Side-chain substitutions in an antibody Fv against anthranilate phosphoribosyltransferase

The target was anthranilate phosphoribosyltransferase from an unclassified Shewanella, possibly a single domain of it.

Target sequence: MTELILDGMTINERLFTLGLMEKFDCAIREHDREVAVSLLVKAKLTEAQASETVAVIFQNSEKYGF

Starting Fv, numbered sequentially along each chain: VH: QVQLQESGPGLVKPSETLSLTCTVSGGSISSRDYGWGWIRQPPGKGLEWIGSILYNGRTYYNPSLKSRVTISVDTSKNQFSLKMNSMTAADTAVYYCARQYLLYVGEDLLLPPSYLDYWGQGTLVTVSS VL: QSALTQPPSVSGAPGQRVAISCTGSSADIFARRNVHWYQQLPRTAPKLLIYGNSERPSGVPDRFSGSQSGTSASLVITGLQPEDEADYFCQSLIVYRNITVFGTGTKVTVL

Computed backbone of the complex, before any changes:
């Protein structure tokens, strides 16, 4: 079984590697916190890291390009 | 108030290594908000990004130059540096250092480098026999 | 293939409007509102002019504006003034590779 190496990647690199970037961007623009968090967990963030990341993005989405 | 200044030799012989240093004043090179980049511009031509070093020490390089470029930081001197091996006449250019605004989220999870908000004045490097 | 394509030159009379296009090979190079513009006056370093597609740093006049749609971004200068004569570069980031890409550059001439 081939293991994807995500360590050292930025969030955007991980999402692209896993084919999740468009789904994540859509979830952010729709303000779907649960889906956005779940996608980051698939990208090997802990649930706490994913929740904090999504919360920060929602507070200032223009800053992060959304 | 942040200022960046390039220093190094203006003349390099073919096949030798270019070594440039950028000194940062009015701000800390260790700030989590910023990365530090090198850009060059051949006379009369456009801008070419060489590479960047982020606050956490990660480097990213232009794929066309990656095999011969190393960027490093010296936090005790508030400086970052460029080394580029195997110089040729095609490498003659004005070399700029620049500060790169970083998008930071979470516990040190970085988004990619964004835009270059402060630039040094540039230093001409000529590769000539 | 990483360059962003810009027209080599545009020109206008004082007071006129000029527009500079910045075209990528695909829409994903402009993902995340990730287009920035730089002004380079003769024999000087580039200066940040527009970031995040359309945001102006402090001190940049509102006659400079930016936008992005699909595979193209645009910088518009209204009320063209002689001091606007410069080279203009767009810049984007290939976010999934963290590769910075500049446009080919546009010389603006004020007639």
């Amino acid at each position: 079984m081939t293991e994807l190496i995500l360590d050292g990647m930025t969030i955007n690199e991980r999402l692209f590697t896993l084919g999740l970037m468009e789904k994540f961007d859509c979830a952010i623009r729709e303000h779907d916190r649960e889906v956005a968090v779940s996608l980051l967990v698939k990208a090997k963030l802990t649930e706490a890291q994913a929740s904090e990341t999504v919360a920060v993005i929602f507070q200032n989405s223009e800053k992060y390009g959304f | 108030q942040v200022q960046l200044q390039e220093s190094g030799p203006g003349l390099v012989k073919p096949s030798e290594t270019l070594s440039l240093t950028c000194t940062v004043s009015g701000g800390s090179i260790s700030s989590r908000d910023y990365g530090w980049g090198w850009i060059r511009q051949p006379p009369g031509k456009g801008l070419e990004w060489i590479g960047s070093i982020l606050y956490n020490g990660r480097t990213y390089y232009n794929p066309s130059l990656k095999s011969r470029v190393t960027i490093s930081v010296d936090t005790s001197k508030n400086q970052f540096s460029l080394k580029m091996n195997s110089m040729t006449a095609a490498d003659t250019a004005v070399y700029y250092c620049a500060r790169q605004y970083l998008l930071y989220v979470g516990e040190d999870l970085l988004l990619p480098p964004s835009y270059l908000d402060y630039w040094g004045q540039g230093t001409l490097v000529t590769v000539s026999s | 293939q990483s360059a962003l394509t810009q027209p080599p030159s545009v020109s206008g009379a004082p007071g006129q409007r000029v527009a500079i296009s910045c075209t990528g090979s695909s829409a994903d190079i402009f993902a995340r509102r990730n287009v920035h513009w730089y002004q380079q006056l003769p024999r000087t370093a580039p200066k940040l002019l527009i970031y995040g597609n359309s945001e102006r740093p402090s001190g940049v006049p509102d006659r400079f504006s930016g936008s992005q749609s699909g595979t193209s971004a645009s910088l518009v200068i209204t009320g063209l003034q002689p001091e606007d004569e410069a080279d203009y570069f767009c810049q984007s980031l290939i976010v999934y590779r963290n590769i910075t890409v500049f446009g080919t550059g546009t010389k603006v001439t004020v007639l």

Every structure and outcome described here was predicted by computation, and none was measured.

The first candidate carried light-chain N98Q, at an asparagine that hydrogen-bonded to target Glu13. It ranked about level with the parent, meaning the best design so far, which was replaced only when a candidate ranked higher. Gln98 only grazed target Thr10 and Glu13, but light-chain Val95 gained contact with target Met21, perhaps offsetting the lost bond.

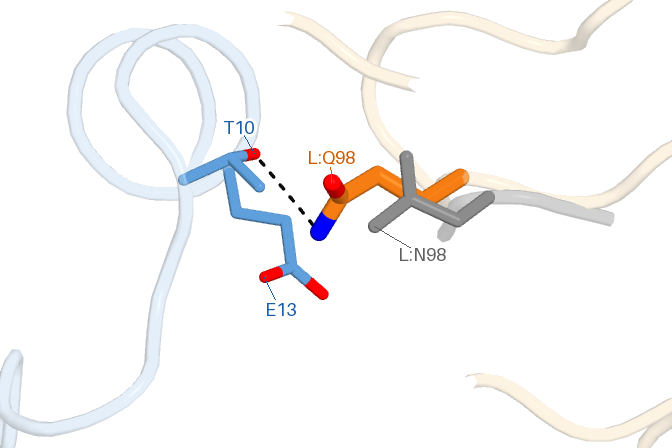
Light-chain N98Q, with the old side chain in gray, the new one in orange, and target Thr10 and Glu13 in blue. These views use one predicted model apiece and draw its polar contacts as dashes; the text goes by what most predictions agree on, which may be fewer bonds.

Heavy-chain L103F and G106S were tried together in CDR-H3. Leu103 lay against target Lys63 and Tyr64, and Gly106 brushed target Glu52. The pair was predicted to be neutral. Phe103 kept the same partners and Ser106 just reached target Thr53, so the added bulk apparently found little new surface.

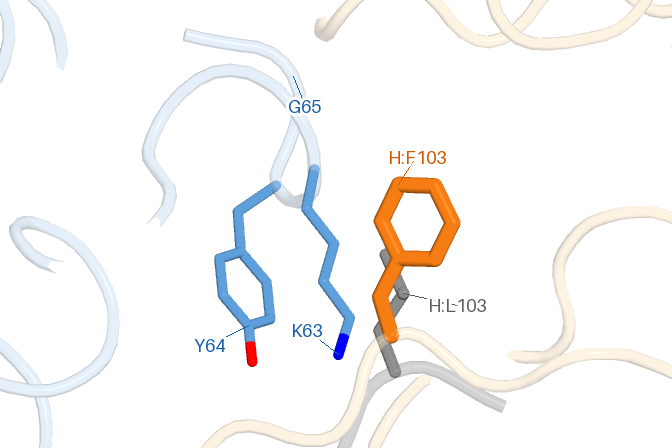
Heavy-chain L103F beside target Lys63, Tyr64 and Gly65.

Light-chain R32K altered a CDR-L1 arginine that formed a salt bridge with target Asp25, hydrogen-bonded to target Asn12 and rested on target Gly65 and Phe66. Predicted affinity decreased. The complex could not be modelled with confidence, leaving the new contacts unknown. Lysine keeps the charge, so the reach and multiple hydrogen-bond donors of the flat guanidinium group probably mattered.

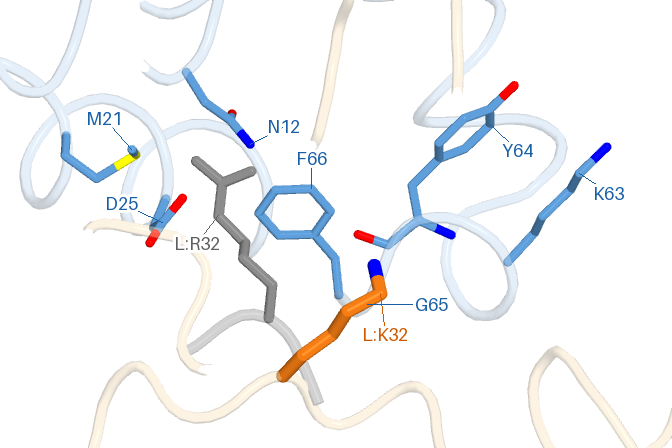
Light-chain R32K among target residues including Asn12, Asp25, Gly65 and Phe66.

Light-chain R33D reversed the charge of the neighbouring arginine, which only skimmed target Gly65 and Phe66. The result was a predicted loss, and no reliable binding geometry emerged. One possible cause was repulsion from acidic target residues in this region, such as Asp25 and Glu62.

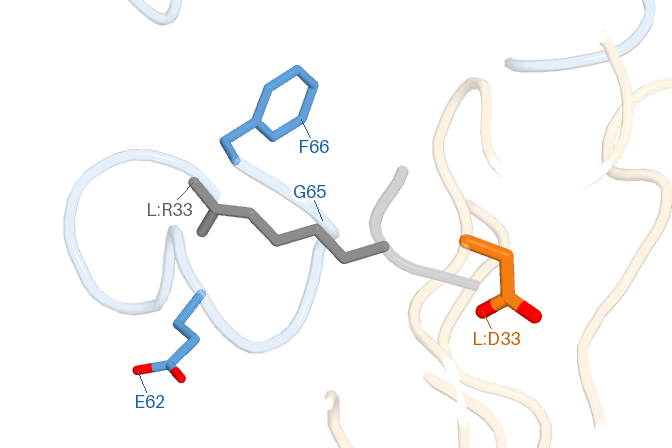
Light-chain R33D with target Glu62, Gly65 and Phe66.

Light-chain R33Q put an uncharged amide in place of that same arginine beside target Gly65 and Phe66. Predicted affinity was essentially unchanged. Gln33 made no lasting target contact, while light-chain Asn34 gained a hydrogen bond to the backbone of target Lys63. The positive charge thus seemed dispensable, which suggested that the earlier loss came from introducing aspartate.

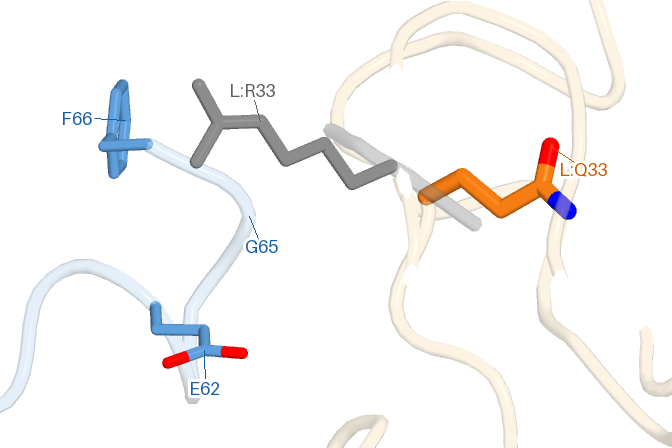
Light-chain R33Q with target Glu62, Gly65 and Phe66.

In CDR-L3, light-chain Y96E replaced a ring that leaned on target Phe16. The candidate ranked alongside the parent. Glu96 still lay against Phe16, presumably through its methylene groups, so an aromatic ring did not appear essential.

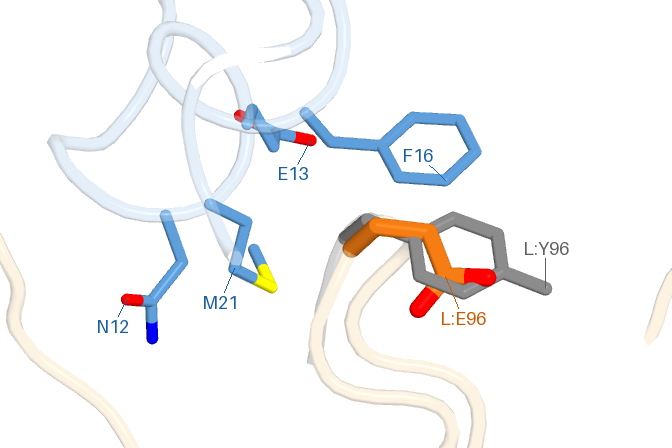
Light-chain Y96E near target Asn12, Glu13, Phe16 and Met21.

The next candidate combined heavy-chain L110P with light-chain A31I. Leu110 had glancing contact with target Thr10 and Ile11, and Ala31 had no consistent partner. This candidate ranked higher and became the parent. Pro110 settled against target Thr10, while Ile31 just reached target Asp25. Proline restricts the backbone and may have held CDR-H3 in a suitable shape, but neither mutation was tested alone, so the credit could not be assigned.

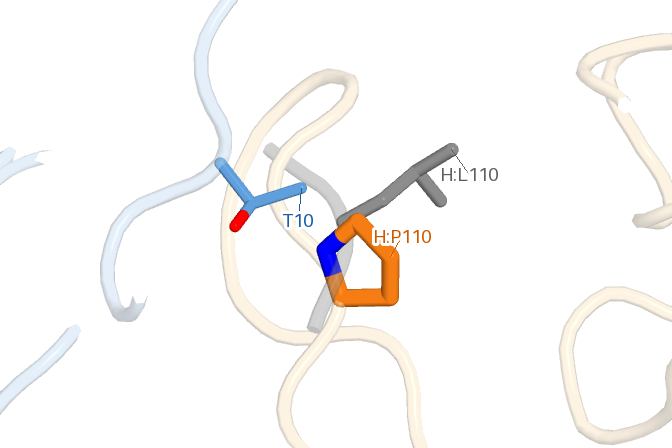
Heavy-chain L110P beside target Thr10.

Light-chain Y96L returned to the tyrosine that rested on target Phe16. The mutation was predicted to be deleterious, and the Fv could not be placed on the target with confidence. Because glutamate had been tolerated, albeit in the earlier parent, loss of the ring was an insufficient explanation. The branched shape of leucine may have fitted poorly despite its hydrophobicity.

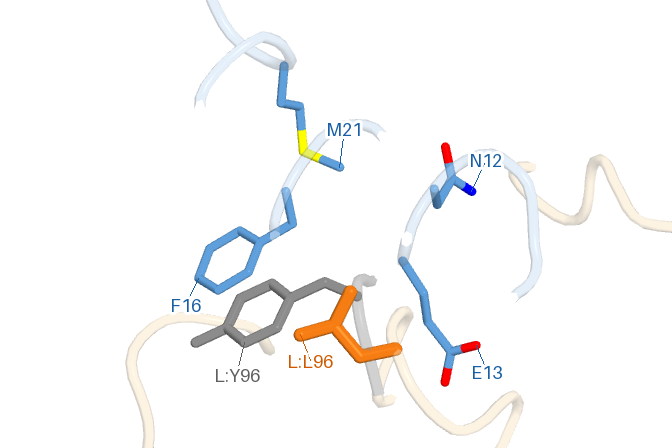
Light-chain Y96L near target Asn12, Glu13, Phe16 and Met21.

Light-chain V95I enlarged a valine that sat against target Asn12. There was neither a predicted gain nor a loss. Ile95 kept the same contact, and its extra carbon apparently added nothing useful.

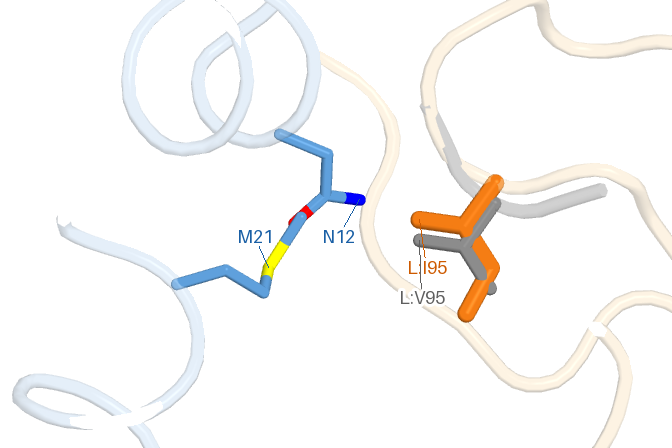
Light-chain V95I with target Asn12 and Met21.

Heavy-chain P112E replaced a CDR-H3 proline in marginal contact with target Asn12 and Tyr64. Predicted affinity increased greatly, and the candidate became the parent. Glu112 hydrogen-bonded to target Asn12, and the Fv shifted on the target. In CDR-H2, heavy-chain Asn56 now bonded to the backbone of target Gly8, heavy-chain Arg58 met target Met9, and heavy-chain Tyr60 bonded to target Glu13. Contacts were lost between heavy-chain Leu103 and target Lys63, and between light-chain Arg33 and target Gly65. A carboxylate can accept a hydrogen bond from an amide, as a proline ring cannot, and the gain probably reflected both this bond and the new CDR-H2 contacts.

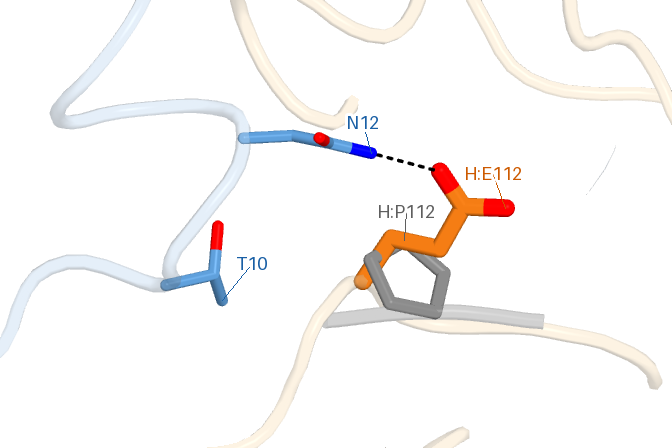
Heavy-chain P112E with target Thr10 and Asn12, the old binder superimposed on the new pose.

Heavy-chain Y60F was then paired with light-chain N98W. Both original residues hydrogen-bonded to target Glu13, and Asn98 also bonded to target Thr10. The candidate was far inferior by the score. Phe60 and Trp98 both touched Glu13 but made none of those bonds. New contacts of Trp98 with target Asn12 and of light-chain Val95 with target Met21 did not compensate. Covering a carboxylate while removing its polar partners was the likely cost, although each mutation's share was unknown.

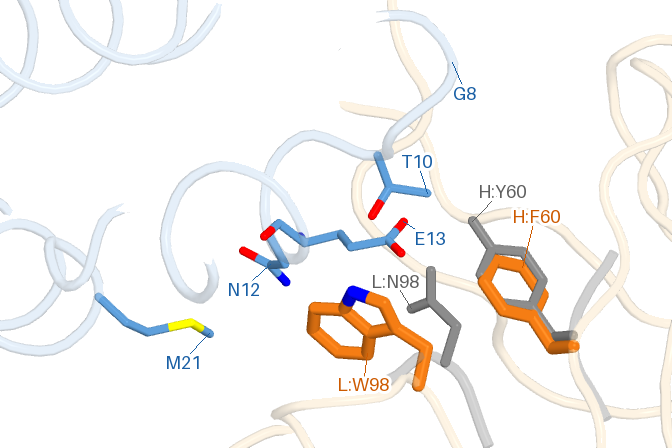
Light-chain N98W and heavy-chain Y60F with target Gly8, Thr10, Asn12, Glu13 and Met21.

Heavy-chain L109T shortened a leucine that nestled against target Ile11 and Leu45. Its predicted effect was neutral. Thr109 kept Ile11 and exchanged Leu45 for target Thr10, apparently an even trade.

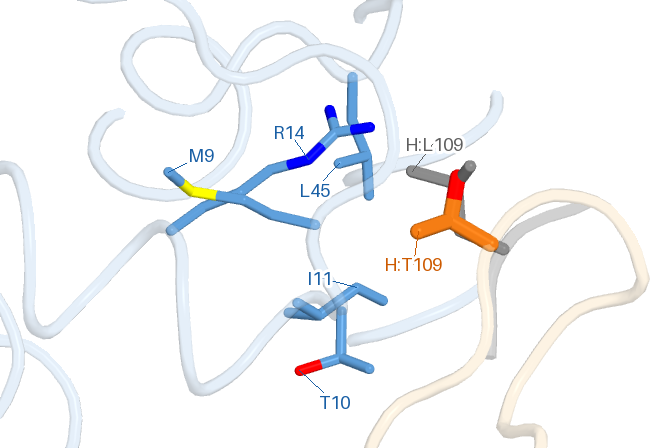
Heavy-chain L109T among target Met9, Thr10, Ile11, Arg14 and Leu45.

Heavy-chain E107S and P113S changed two residues that lightly touched target Glu52 and Thr10, respectively. A large predicted loss followed. Neither serine held a target contact, and the Fv shifted. Heavy-chain Leu109 left target Leu45, heavy-chain Pro110 no longer lay against target Thr10, and light-chain Arg32 lost its bond to target Asn12. These indirect effects suggested that one or both original residues supported the conformation of the loop.

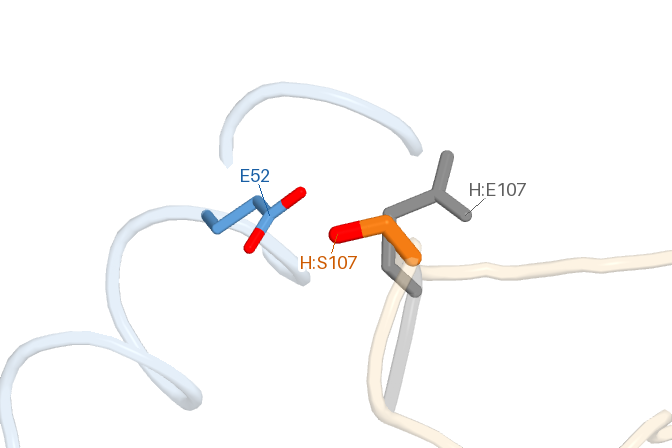
Heavy-chain E107S beside target Glu52.

Heavy-chain Y60E replaced the tyrosine that both touched and hydrogen-bonded to target Glu13. This candidate ranked lower. Glu60 brought a negative charge close to Glu13, and repulsion probably contributed. Heavy-chain Tyr55 and Arg58 gained bonds to the target backbone around Gly8, but heavy-chain Asn56 lost its bond there, and the contacts of Arg58 with target Met9 and heavy-chain Leu109 with target Leu45 disappeared.

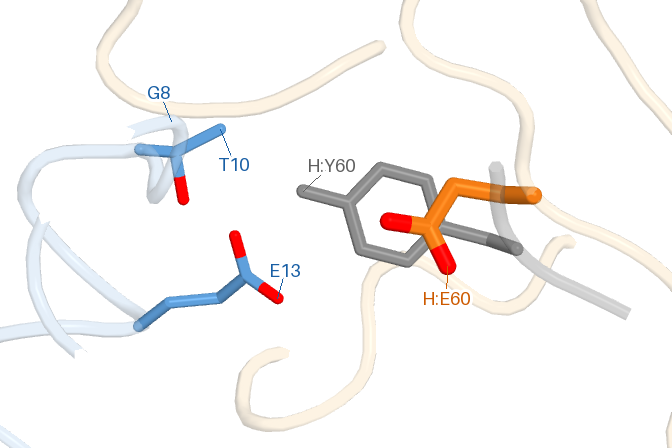
Heavy-chain Y60E with target Gly8, Thr10 and Glu13.

Light-chain R32A truncated the arginine that linked target Asn12 and Asp25 and, in this parent, lay against target Met21, Gly65 and Phe66. It was predicted to be deleterious. Ala32 had no stable target contact. Light-chain Arg33 took over the salt bridge to Asp25 and the contact with Phe66, but not the bond to Asn12. As with lysine, a nearby positive charge seemed an incomplete substitute for Arg32.

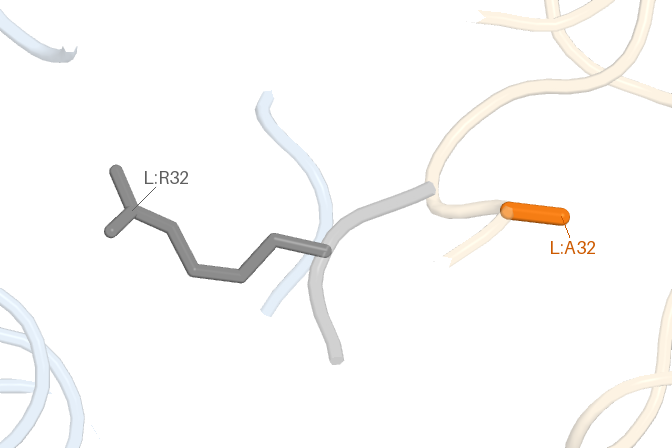
Light-chain R32A, the old binder superimposed on the new pose, with no target residue close enough to be drawn.

Heavy-chain D108E lengthened an aspartate that hydrogen-bonded to target Gln49. The ranking hardly moved. Glu108 still touched Gln49 without the bond, suggesting that this bond contributed little, as is common where water can substitute.

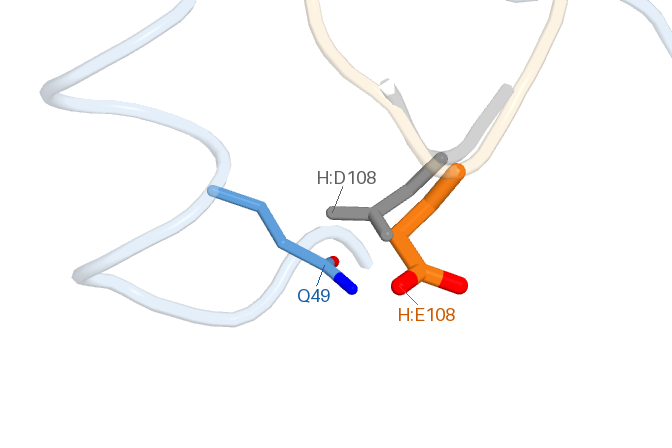
Heavy-chain D108E beside target Gln49.

Heavy-chain P110R and P113E replaced two prolines with charged residues. Pro110 rested on target Thr10 and shared a main-chain hydrogen bond with target Ile11, whereas Pro113 only brushed Thr10. Predicted affinity decreased sharply. No dependable model of the complex was obtained, so contacts could not explain the result. A loosened CDR-H3 was plausible, and both candidates lacking Pro113 had fared badly, though each carried a second mutation.

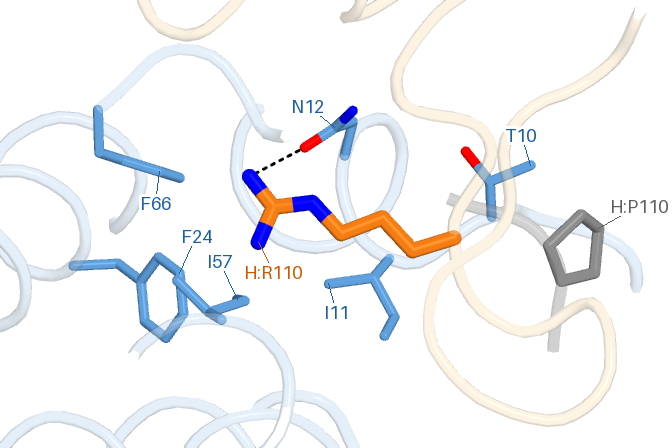
Heavy-chain P110R among target residues including Thr10, Ile11 and Asn12.

Heavy-chain L109I exchanged the leucine against target Ile11 and Leu45 for its isomer. The candidate was superior by the score and became the parent. Ile109 retained both contacts and added target Thr10 and Arg14. Threonine, also branched at the beta carbon, had reached Thr10 but given up Leu45. Isoleucine probably supplied that branching together with enough hydrophobic length to span the site.

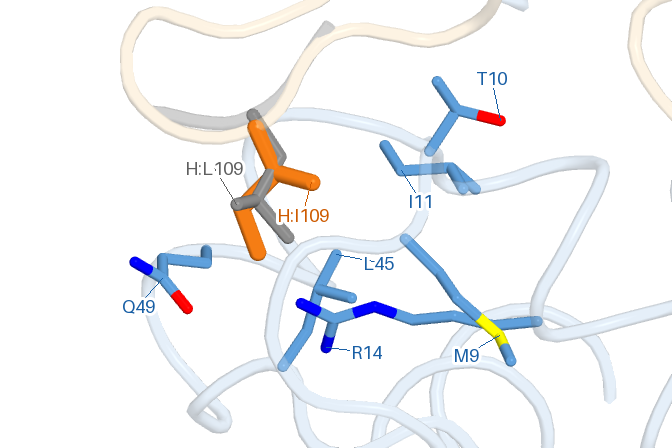
Heavy-chain L109I among target Met9, Thr10, Ile11, Arg14, Leu45 and Gln49.

The best design overall therefore carried heavy-chain L109I, L110P and P112E with light-chain A31I. It ranked far higher than the starting Fv, and its interface was predicted with confidence.

Final sequence: VH: QVQLQESGPGLVKPSETLSLTCTVSGGSISSRDYGWGWIRQPPGKGLEWIGSILYNGRTYYNPSLKSRVTISVDTSKNQFSLKMNSMTAADTAVYYCARQYLLYVGEDIPLEPSYLDYWGQGTLVTVSS VL: QSALTQPPSVSGAPGQRVAISCTGSSADIFIRRNVHWYQQLPRTAPKLLIYGNSERPSGVPDRFSGSQSGTSASLVITGLQPEDEADYFCQSLIVYRNITVFGTGTKVTVL

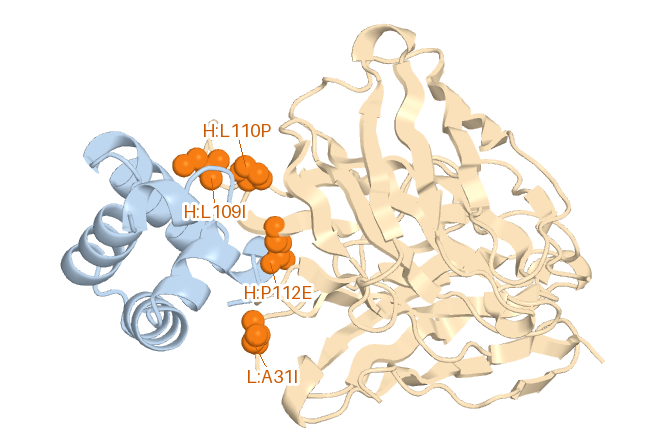
The whole final complex, with the target in pale blue, the binder in pale orange, and side chains that differ from the start as orange spheres.

Taken together, the predictions favored a CDR-H3 whose backbone hydrogen-bonded along target Thr10 to Asn12. The preferred heavy-chain residues were a beta-branched hydrophobe of sufficient length, Ile109, and a hydrogen-bond acceptor for target Asn12, Glu112. Heavy-chain Pro110 and Pro113 appeared worth keeping, on the evidence of paired mutations only. Nonpolar heavy-chain Leu103, Val105 and Leu111 covered target Tyr64 and its surroundings, although the latter two were never varied.

Outside that loop, the predictions favored light-chain Arg32 between target Asn12 and Asp25, and uncharged hydrogen-bond donors around target Glu13, supplied by heavy-chain Tyr60 and light-chain Asn98. Target Phe16 accepted tyrosine or glutamate at light-chain position 96. The predictions disfavored leucine at that position, aspartate at light-chain position 33, glutamate at heavy-chain position 60, and exchanging both of those Glu13 donors for more hydrophobic rings. They also argued against treating CDR-H3 residues as free to change merely because they made little contact with the target.